Researcher: The target is an RNA polymerase alpha subunit C-terminal domain-containing protein from Prevotellaceae, possibly just one domain of it. In bacteria, this domain of the polymerase helps recognise promoter DNA.
Target: MDKKTEIKDKIDHLISMVNQIEARQNELAGLLEEIKKSANDVLSETFNDPSIFTSIGNVKMSSKLRNILDANKIYTLEEASRYAYDFKKLRGVGNTTYKELLNILEKHSLIE
The binder is a 74-residue, three-helix miniprotein.
Starting design: MLRYYRMIRRIFERAMRRGDARKAAYAIIVFHNAFKEDAQRAKRGELTEEELRELLEAHEIGREAMLSFLEARR

Predicted starting complex, target first:
């Protein structure tokens, strides 16, 4: 087995995947522009409605959890859900605080 | 990564079933912004092969949601 060929094939594969992702991003951006043209009234109302995201300021939680989220610049439950499975790795997060976050996210249907 | 995109799909699908076009549209915007960010990470070489595969699958989720939204508005 030729290691140079194997490494080149792997690199070529990864480059191909990145190129595909860029093309896919361009496609999604184009679809979003179509949505803006066909549904500008809905999108305009959406940007003017601050209640669409769930602010952590409006969610009952312990002071410790709130302080940790704020220290990491996480201001909505939707943001918290993006990083939920890595949250326990943050400084000061023990099992109790982690379980509290997961329970809150589950209550708001933001985790599986 | 894919768990997040699937969570946004559930929010979108629920909003569509309830006729809540505003929340559905915002779920689409959130999806697009997250995908754009992850695509930039891919371009910088910051994603593993498994994450790249997940991102390609996330694209299909986002495409389907956006086309569904457009169809409902037409």
């Amino acid at each position: 087995m030729d290691k140079k060929t194997e490494i080149k094939d792997k690199i070529d594969h990864l480059i191909s995947m990145v190129n595909q992702i860029e093309a896919r991003q361009n496609e999604l951006a184009g679809l979003l522009e179509e949505i803006k043209k066909s549904a500008n009234d809905v999108l305009s109302e959406t940007f003017n409605d601050p209640s669409i995201f769930t602010s952590i300021g409006n969610v009952k939680m312990s002071s410790k959890l709130r302080n940790i989220l704020d220290a990491n610049k996480i201001y909505t439950l939707e943001e918290a859900s993006r990083y939920a499975y890595d949250f326990k790795k943050l400084r000061g997060v023990g099992n109790t605080t982690y379980k509290e976050l997961l329970n809150i996210l589950e209550k708001h249907s933001l985790i599986e | 990564m894919l768990r997040y995109y699937r969570m946004i799909r559930r929010i979108f699908e629920r909003a569509m079933r309830r006729g809540d076009a505003r929340k559905a549209a915002y779920a689409i915007i959130v999806f697009h912004n997250a995908f754009k960010e992850d695509a930039q990470r891919a371009k910088r070489g910051e994603l593993t092969e498994e994450e790249l595969r997940e991102l390609l699958e996330a694209h299909e989720i986002g495409r389907e949601a956006m086309l569904s939204f457009l169809e409902a508005r037409r």
What does the site look like?

Modeller: One long target helix, roughly H13 to I35, offers an oily stripe: L14, M17, V18, I21, L28, L31, I35. The binder's helix 3 lies along it, and helix 2 reaches it too. Helix 2 also meets a second patch, L43, T46, F47, I52 and F53, while helix 1 faces S81, R82, Y85 and the tail from S109 to E112. Acidic target residues, including E27, D49, E78 and E112, border these surfaces. Every structure and outcome here is computed, and none is measured.

Researcher: The starting design is the first incumbent. Take R53→N, M66→E and L70→N on binder helix 3. R53 packs on the target's M17, M66 on L28, L31 and I35, and L70 on E34 and I35.

Modeller: Predicted binding is greatly reduced, so the incumbent stays. The model finds no reliable placement for this variant, leaving no new contacts to read. A likely reason is that an acid and an amide replace oily side chains against an oily stripe, though the three substitutions aren't separated.

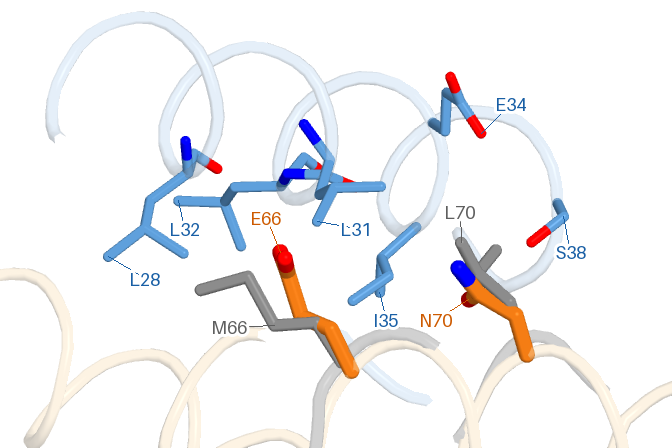
M66→E and L70→N laid onto the earlier design's pose, with old side chains gray, new ones orange, and target residues L28, L31, L32, E34, I35 and S38 blue. Each close-up shows one of several predicted models, with close polar atoms joined by dashes; some don't hold up in repeat predictions, and the text doesn't count them.

Researcher: Next, Y4→F on helix 1, with F35→L and A39→K on helix 2. Y4 packs on the target's R82 and F35 on R24, Q25 and L28; A39 only grazes I21 and Q25.

Modeller: Predicted affinity is essentially unchanged, and the incumbent holds. F4 packs on S81 and R82, and K39 now packs on I21 and Q25, but L35 keeps only loose contact with Q25 and L28. Gains and losses may simply offset each other.

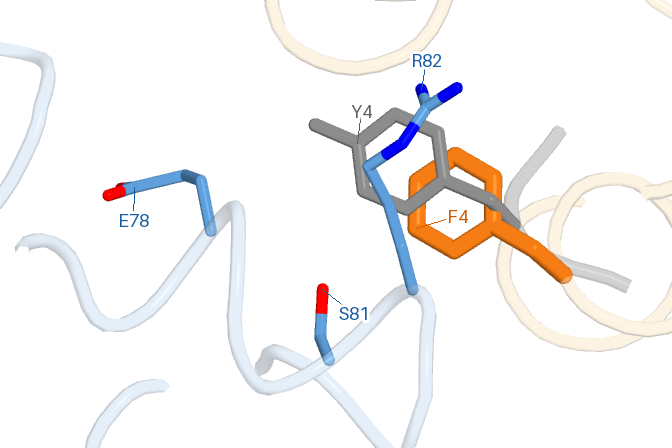
Close-up of Y4→F beside the target's E78, S81 and R82.

Researcher: What about R74→H alone, at the binder's C-terminal end? R74 has no steady target contact.

Modeller: Predicted binding is unchanged, so R74 stays. H74 finds no steady partner either, which fits a position outside the interface.

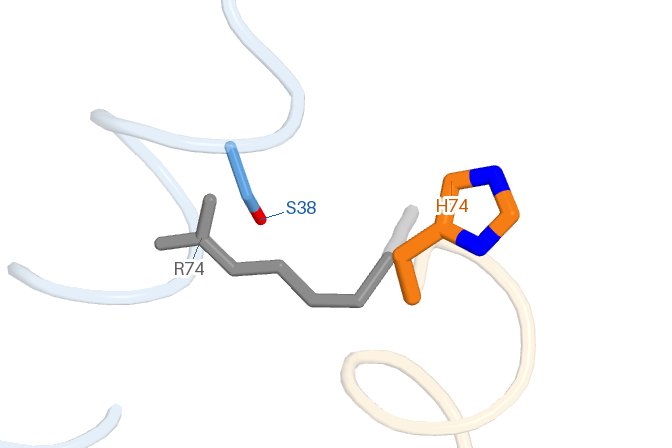
Close-up of R74→H, with the target's S38 drawn.

Researcher: Then R6→L, H32→Y and M66→F. R6 touches nothing steadily. H32, on helix 2, hydrogen-bonds to the target's Q25 and packs on L28 and L32; M66 sits on L28, L31 and I35.

Modeller: This variant is predicted to bind about as tightly as the incumbent, which stays. Y32 gives up the Q25 hydrogen bond but packs on L28, A29 and L32, and F66 covers the same three residues as M66. One oily side chain seems able to stand in for another at 66.

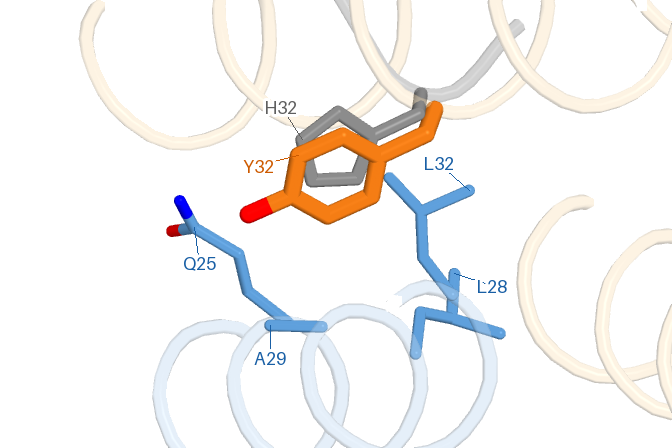
Close-up of H32→Y near the target's Q25, L28, A29 and L32.

Researcher: Now three oily substitutions: V30→L and A39→I on helix 2, L52→M on helix 3. V30 packs on the target's F53, A39 barely reaches I21 and Q25, and L52 packs on M17, V18 and I21.

Modeller: No real change in predicted affinity; nothing is carried forward. L30 adds E78 and I39 packs on I21 and Q25, while M52 loses V18. Elsewhere, binder residue H32 loses its contacts with Q25 and L28, which may cancel the added packing.

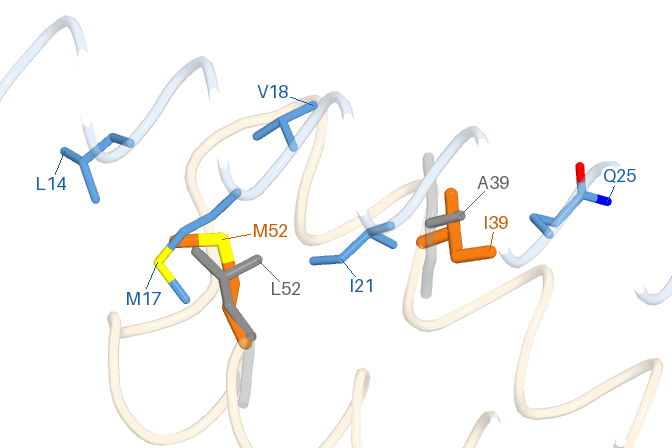
Close-up of A39→I and L52→M around the target's L14, M17, V18, I21 and Q25.

Researcher: Consider R3→Y, R22→H and L55→Y. R3 packs on the target's Y85 and L55 on I21. R22, on helix 2, forms a salt bridge with D49 and hydrogen-bonds to T46 through its own backbone.

Modeller: The trio is a poorer predicted binder, and the incumbent stays. Y3 reaches Y85 and E112, and Y55 still packs on I21. H22 keeps the T46 bond but swaps D49 for packing on E45. Losing arginine's charge beside D49 may contribute, but the round can't isolate it.

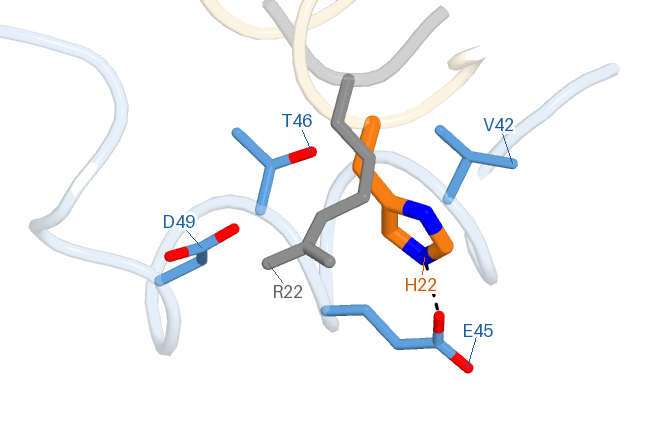
Close-up of R22→H among the target's V42, E45, T46 and D49.

Researcher: And A25→Q, I28→V and R73→E? A25 lies loosely against the target's V42, L43 and T46, I28 packs on I35, and R73 packs on A39 and pairs with D41.

Modeller: Predicted binding is unchanged, and all three substitutions are dropped. Q25 packs on the target's L43, V28 only brushes L32 and I35, and E73 loses the D41 salt bridge. These sites look tolerant, at least in combination.

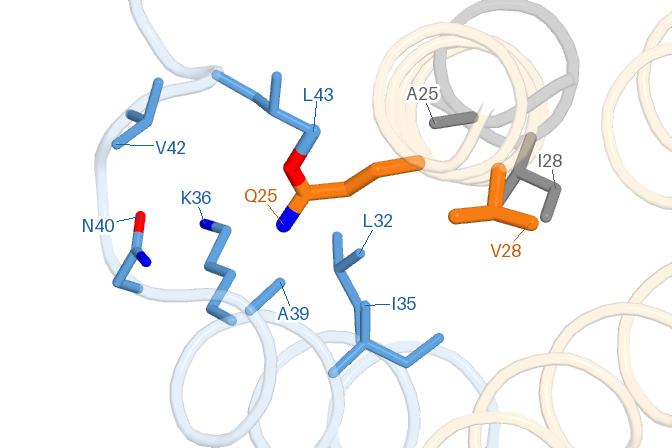
Close-up of A25→Q and I28→V, with the target's L32, I35, K36, A39, N40, V42 and L43.

Researcher: A single substitution, then: Y26→K, mid-helix 2. Y26 packs on the target's T46, I52 and F53, so an aromatic ring gives way to a flexible, charged chain.

Modeller: It is a better predicted binder, and K26 joins the incumbent. The packing on T46, I52 and F53 goes, but K26 packs on E78 and forms a salt bridge with it. The opposite charge on E78 is the likely reason, since this substitution is tested alone.

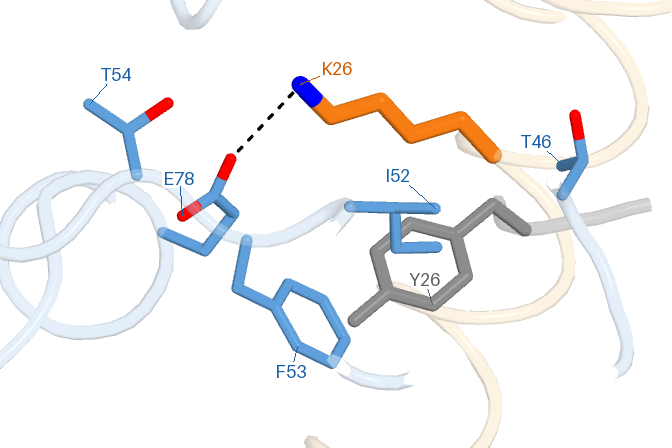
Close-up of Y26→K beside the target's T46, I52, F53, T54 and E78.

Researcher: With K26 in place, try R22→Y, K36→S and L55→Y. R22 now pairs with the target's E45 and hydrogen-bonds to T46; K36 packs on Q25 and L55 on I21.

Modeller: Predicted affinity stays level, so the incumbent does too. Y22 packs on T46 and hydrogen-bonds to D49, S36 hardly meets Q25, and Y55 packs on I21 and R24 and hydrogen-bonds to I21's backbone. Y22's new polar contact may make up for the lost charge.

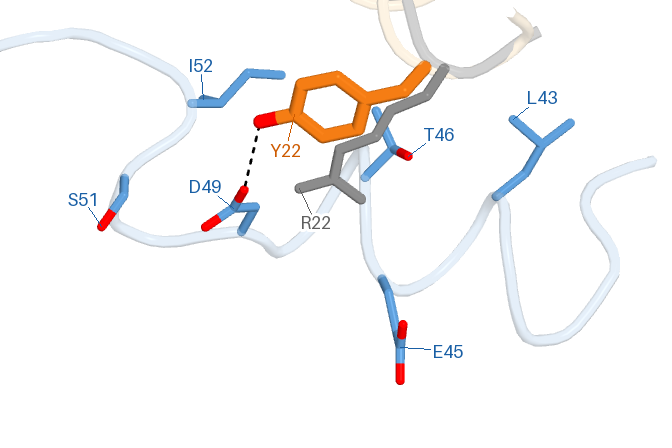
Close-up of R22→Y near the target's L43, E45, T46, D49, S51 and I52.

Researcher: Now H32→Y and K36→R on helix 2, with L70→M on helix 3. H32 packs on the target's A29 and L32, K36 on Q25, and L70 on E34 and I35.

Modeller: The trio is predicted to bind more tightly, and all three substitutions are carried forward. Y32 adds L28 to its packing, while R36 and M70 keep their predecessors' partners. The larger aromatic surface at 32 is a plausible contributor, but the gain belongs to the group.

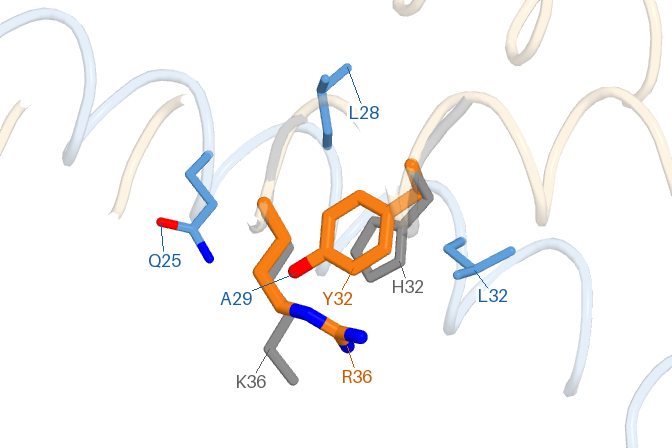
Close-up of H32→Y and K36→R by the target's Q25, L28, A29 and L32.

Researcher: On that new incumbent, R10→I, D38→E and R63→I. R10 pairs with the target's E112, D38 with R82, and R63 packs on L31.

Modeller: Predicted binding is reduced, and the incumbent stands. I10 only skims E112, E38 has no steady contact, and I63 packs on L28 instead. Two salt bridges vanish, which probably matters, though no single substitution can be blamed.

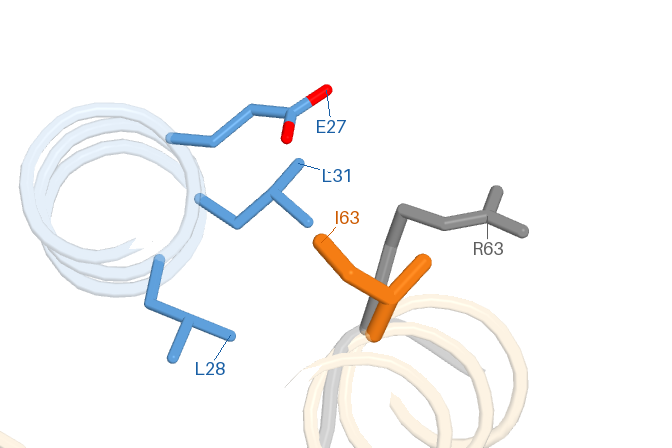
Close-up of R63→I, with the target's E27, L28 and L31.

Researcher: R14→E alone reverses a charge on helix 1. In this incumbent, R14 packs on the target's E112 and forms a salt bridge with it.

Modeller: It is a poorer predicted binder, so R14 remains. E14 has no steady target contact. An acid facing an acid would be expected to repel, which fits the loss.

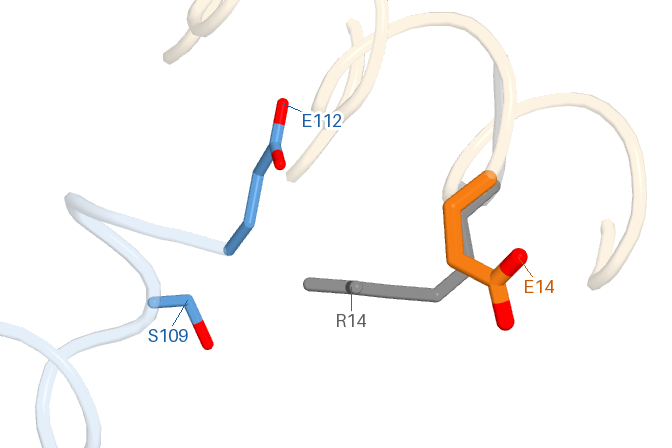
Close-up of R14→E near the target's S109 and E112.

Researcher: Y4→W, also alone? Y4 hydrogen-bonds to the target's S81 and packs on S81 and R82.

Modeller: Predicted affinity falls, and Y4 stays. Yet W4 keeps those contacts and adds a hydrogen bond to S81's backbone. Binder residue I29 loses its packing on F53, but the contacts at position 4 don't explain the result.

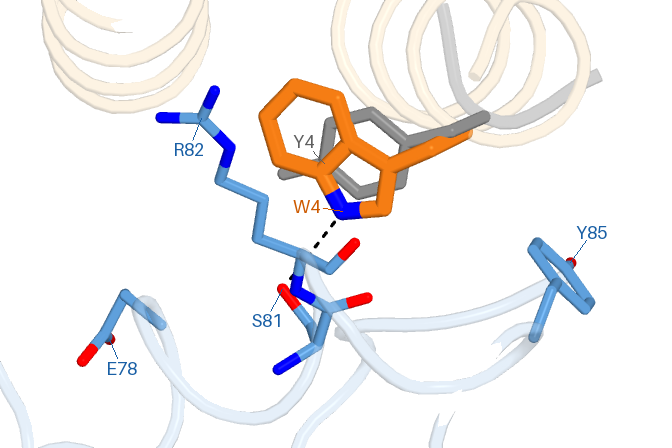
Close-up of Y4→W among the target's E78, S81, R82 and Y85.

Researcher: Back to helix 3 for R63→D by itself. R63 packs on the target's L31.

Modeller: The substitution is predicted to bind more weakly, so the incumbent is kept. D63 barely meets L28 and L31. It is shorter than arginine and puts a negative charge near the target's E27, a likely disadvantage.

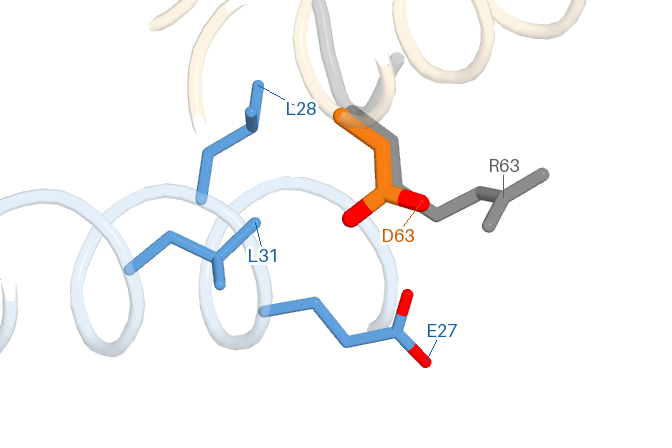
Close-up of R63→D beside the target's E27, L28 and L31.

Researcher: Next come R14→N, K23→H and F69→Y. R14 holds the target's E112, K23 sits loosely by S109, and F69 packs on I35 and L43.

Modeller: Predicted binding is reduced; none of the three is kept. N14 and H23 have no steady contacts, and Y69 retains I35 but not L43. Loss of the positive charge facing E112 may play a part, as R14→E also suggests.

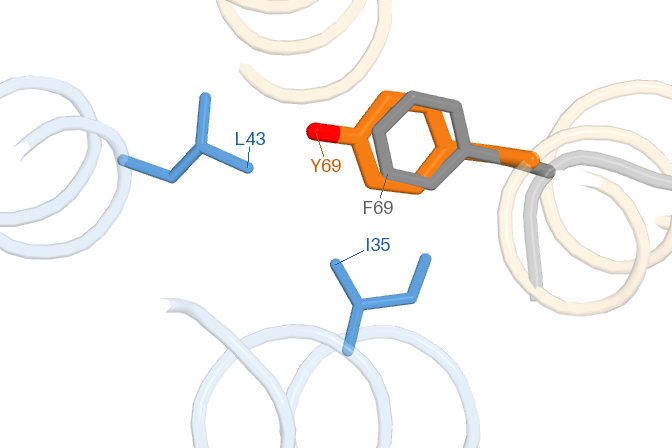
Close-up of F69→Y against the target's I35 and L43.

Researcher: R22→S, A42→W and R73→F: R22 packs on the target's V42, A42 barely reaches V18 and I21, and R73 packs on L43.

Modeller: This is a poorer predicted binder, and the incumbent remains. W42 packs on L14, V18 and I21, but S22 makes only loose contacts and F73 none that are steady. Binder residues E49 and L52 also lose packing, on L14 and V18 respectively, so the bulky W42 may be displacing its neighbours.

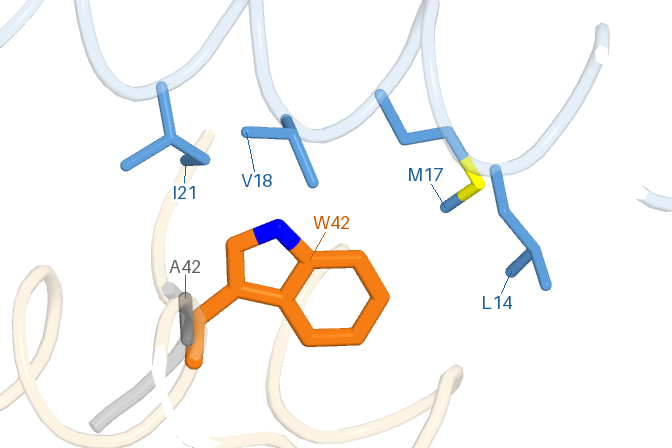
Close-up of A42→W with the target's L14, M17, V18 and I21.

Researcher: Now Y4→W returns, joined by I11→L and N33→D. Y4 touches the target's S81 and R82, I11 packs on L110 and I111, and N33 barely reaches F53.

Modeller: Together they are predicted to bind more tightly, and all three enter the incumbent. W4 hydrogen-bonds to S81's side chain and backbone and packs on R82; L11 adds E112, and D33 packs on F53. Since W4 alone does worse, the benefit seems to depend on its companions, though which one matters is unresolved.

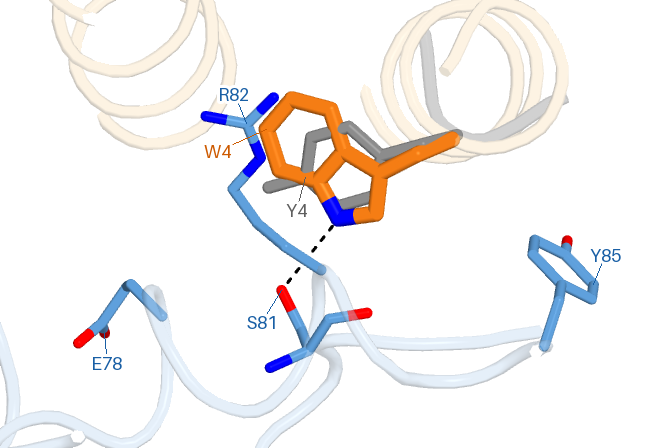
Close-up of Y4→W, as combined with I11→L and N33→D, near the target's E78, S81, R82 and Y85.

Researcher: On that background, A34→V, R36→W and L56→M. A34 packs on the target's R82, R36 on Q25, and L56 on Q20 and I21.

Modeller: Predicted affinity falls sharply, and the incumbent is unchanged. V34 and W36 keep their partners, and M56 even adds M17 and R24. Binder residues M7 and L11 lose contact with E112, but that hardly accounts for so large a drop.

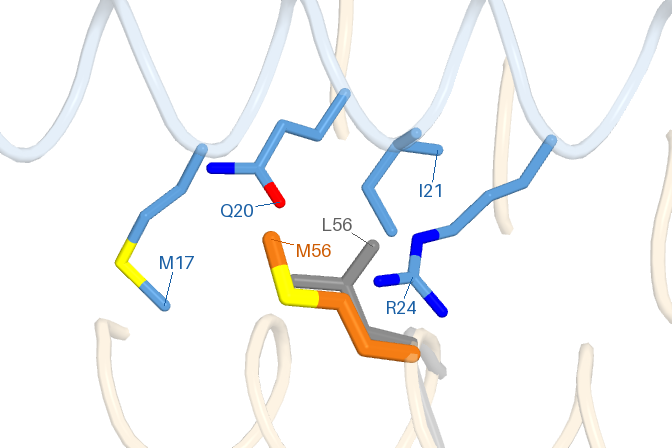
Close-up of L56→M by the target's M17, Q20, I21 and R24.

Researcher: Which design stands at the end?

Modeller: The one carrying Y4→W, I11→L, Y26→K, H32→Y, N33→D, K36→R and L70→M. It is a far better predicted binder than the starting design.
Final design: MLRWYRMIRRLFERAMRRGDARKAAKAIIVFYDAFREDAQRAKRGELTEEELRELLEAHEIGREAMLSFMEARR

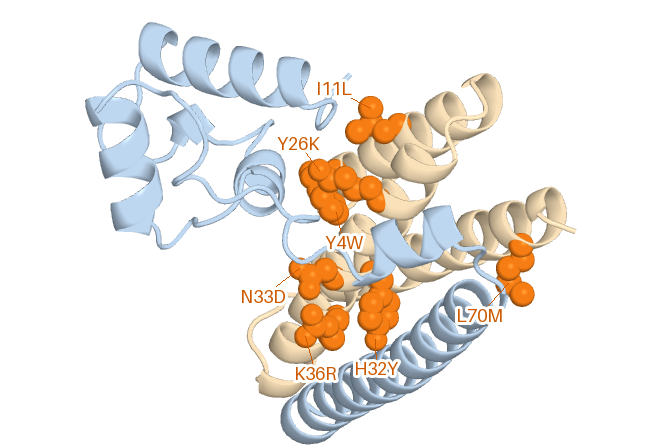
The whole final complex, with the target pale blue, the binder pale orange, and side chains that differ from the start shown as orange spheres.

Researcher: So what does this target want from a binder?

Modeller: The predictions favor an oily face on helix 3, with 52, 55, 56, 66 and 70 covering the stripe from M17 to I35. Methionine or phenylalanine looks acceptable at 66; polar groups at 66 and 70 are best avoided, though they were tested only together with R53→N.

Charge matters around that core. Lysine at 26, facing E78, has the clearest support. Arginine at 14 is favored over an acid, and arginine at 63 over aspartate; both comparisons are single substitutions. Arginine at 10 facing E112 and aspartate at 38 facing R82 look worth keeping, on weaker, grouped evidence. At 22, arginine is a sensible default near D49, though tyrosine is tolerated in one combination.

Researcher: And the aromatics?

Modeller: Tyrosine at 32 suits L28, A29 and L32, but appears only in groups, one neutral and one improved. Position 4 accepts aromatic rings, with tryptophan dependent on context. Be wary of tryptophan at 36 or 42, where it appears only in poorer groups. And a fuller contact list doesn't guarantee tighter predicted binding: W4 alone is the reminder.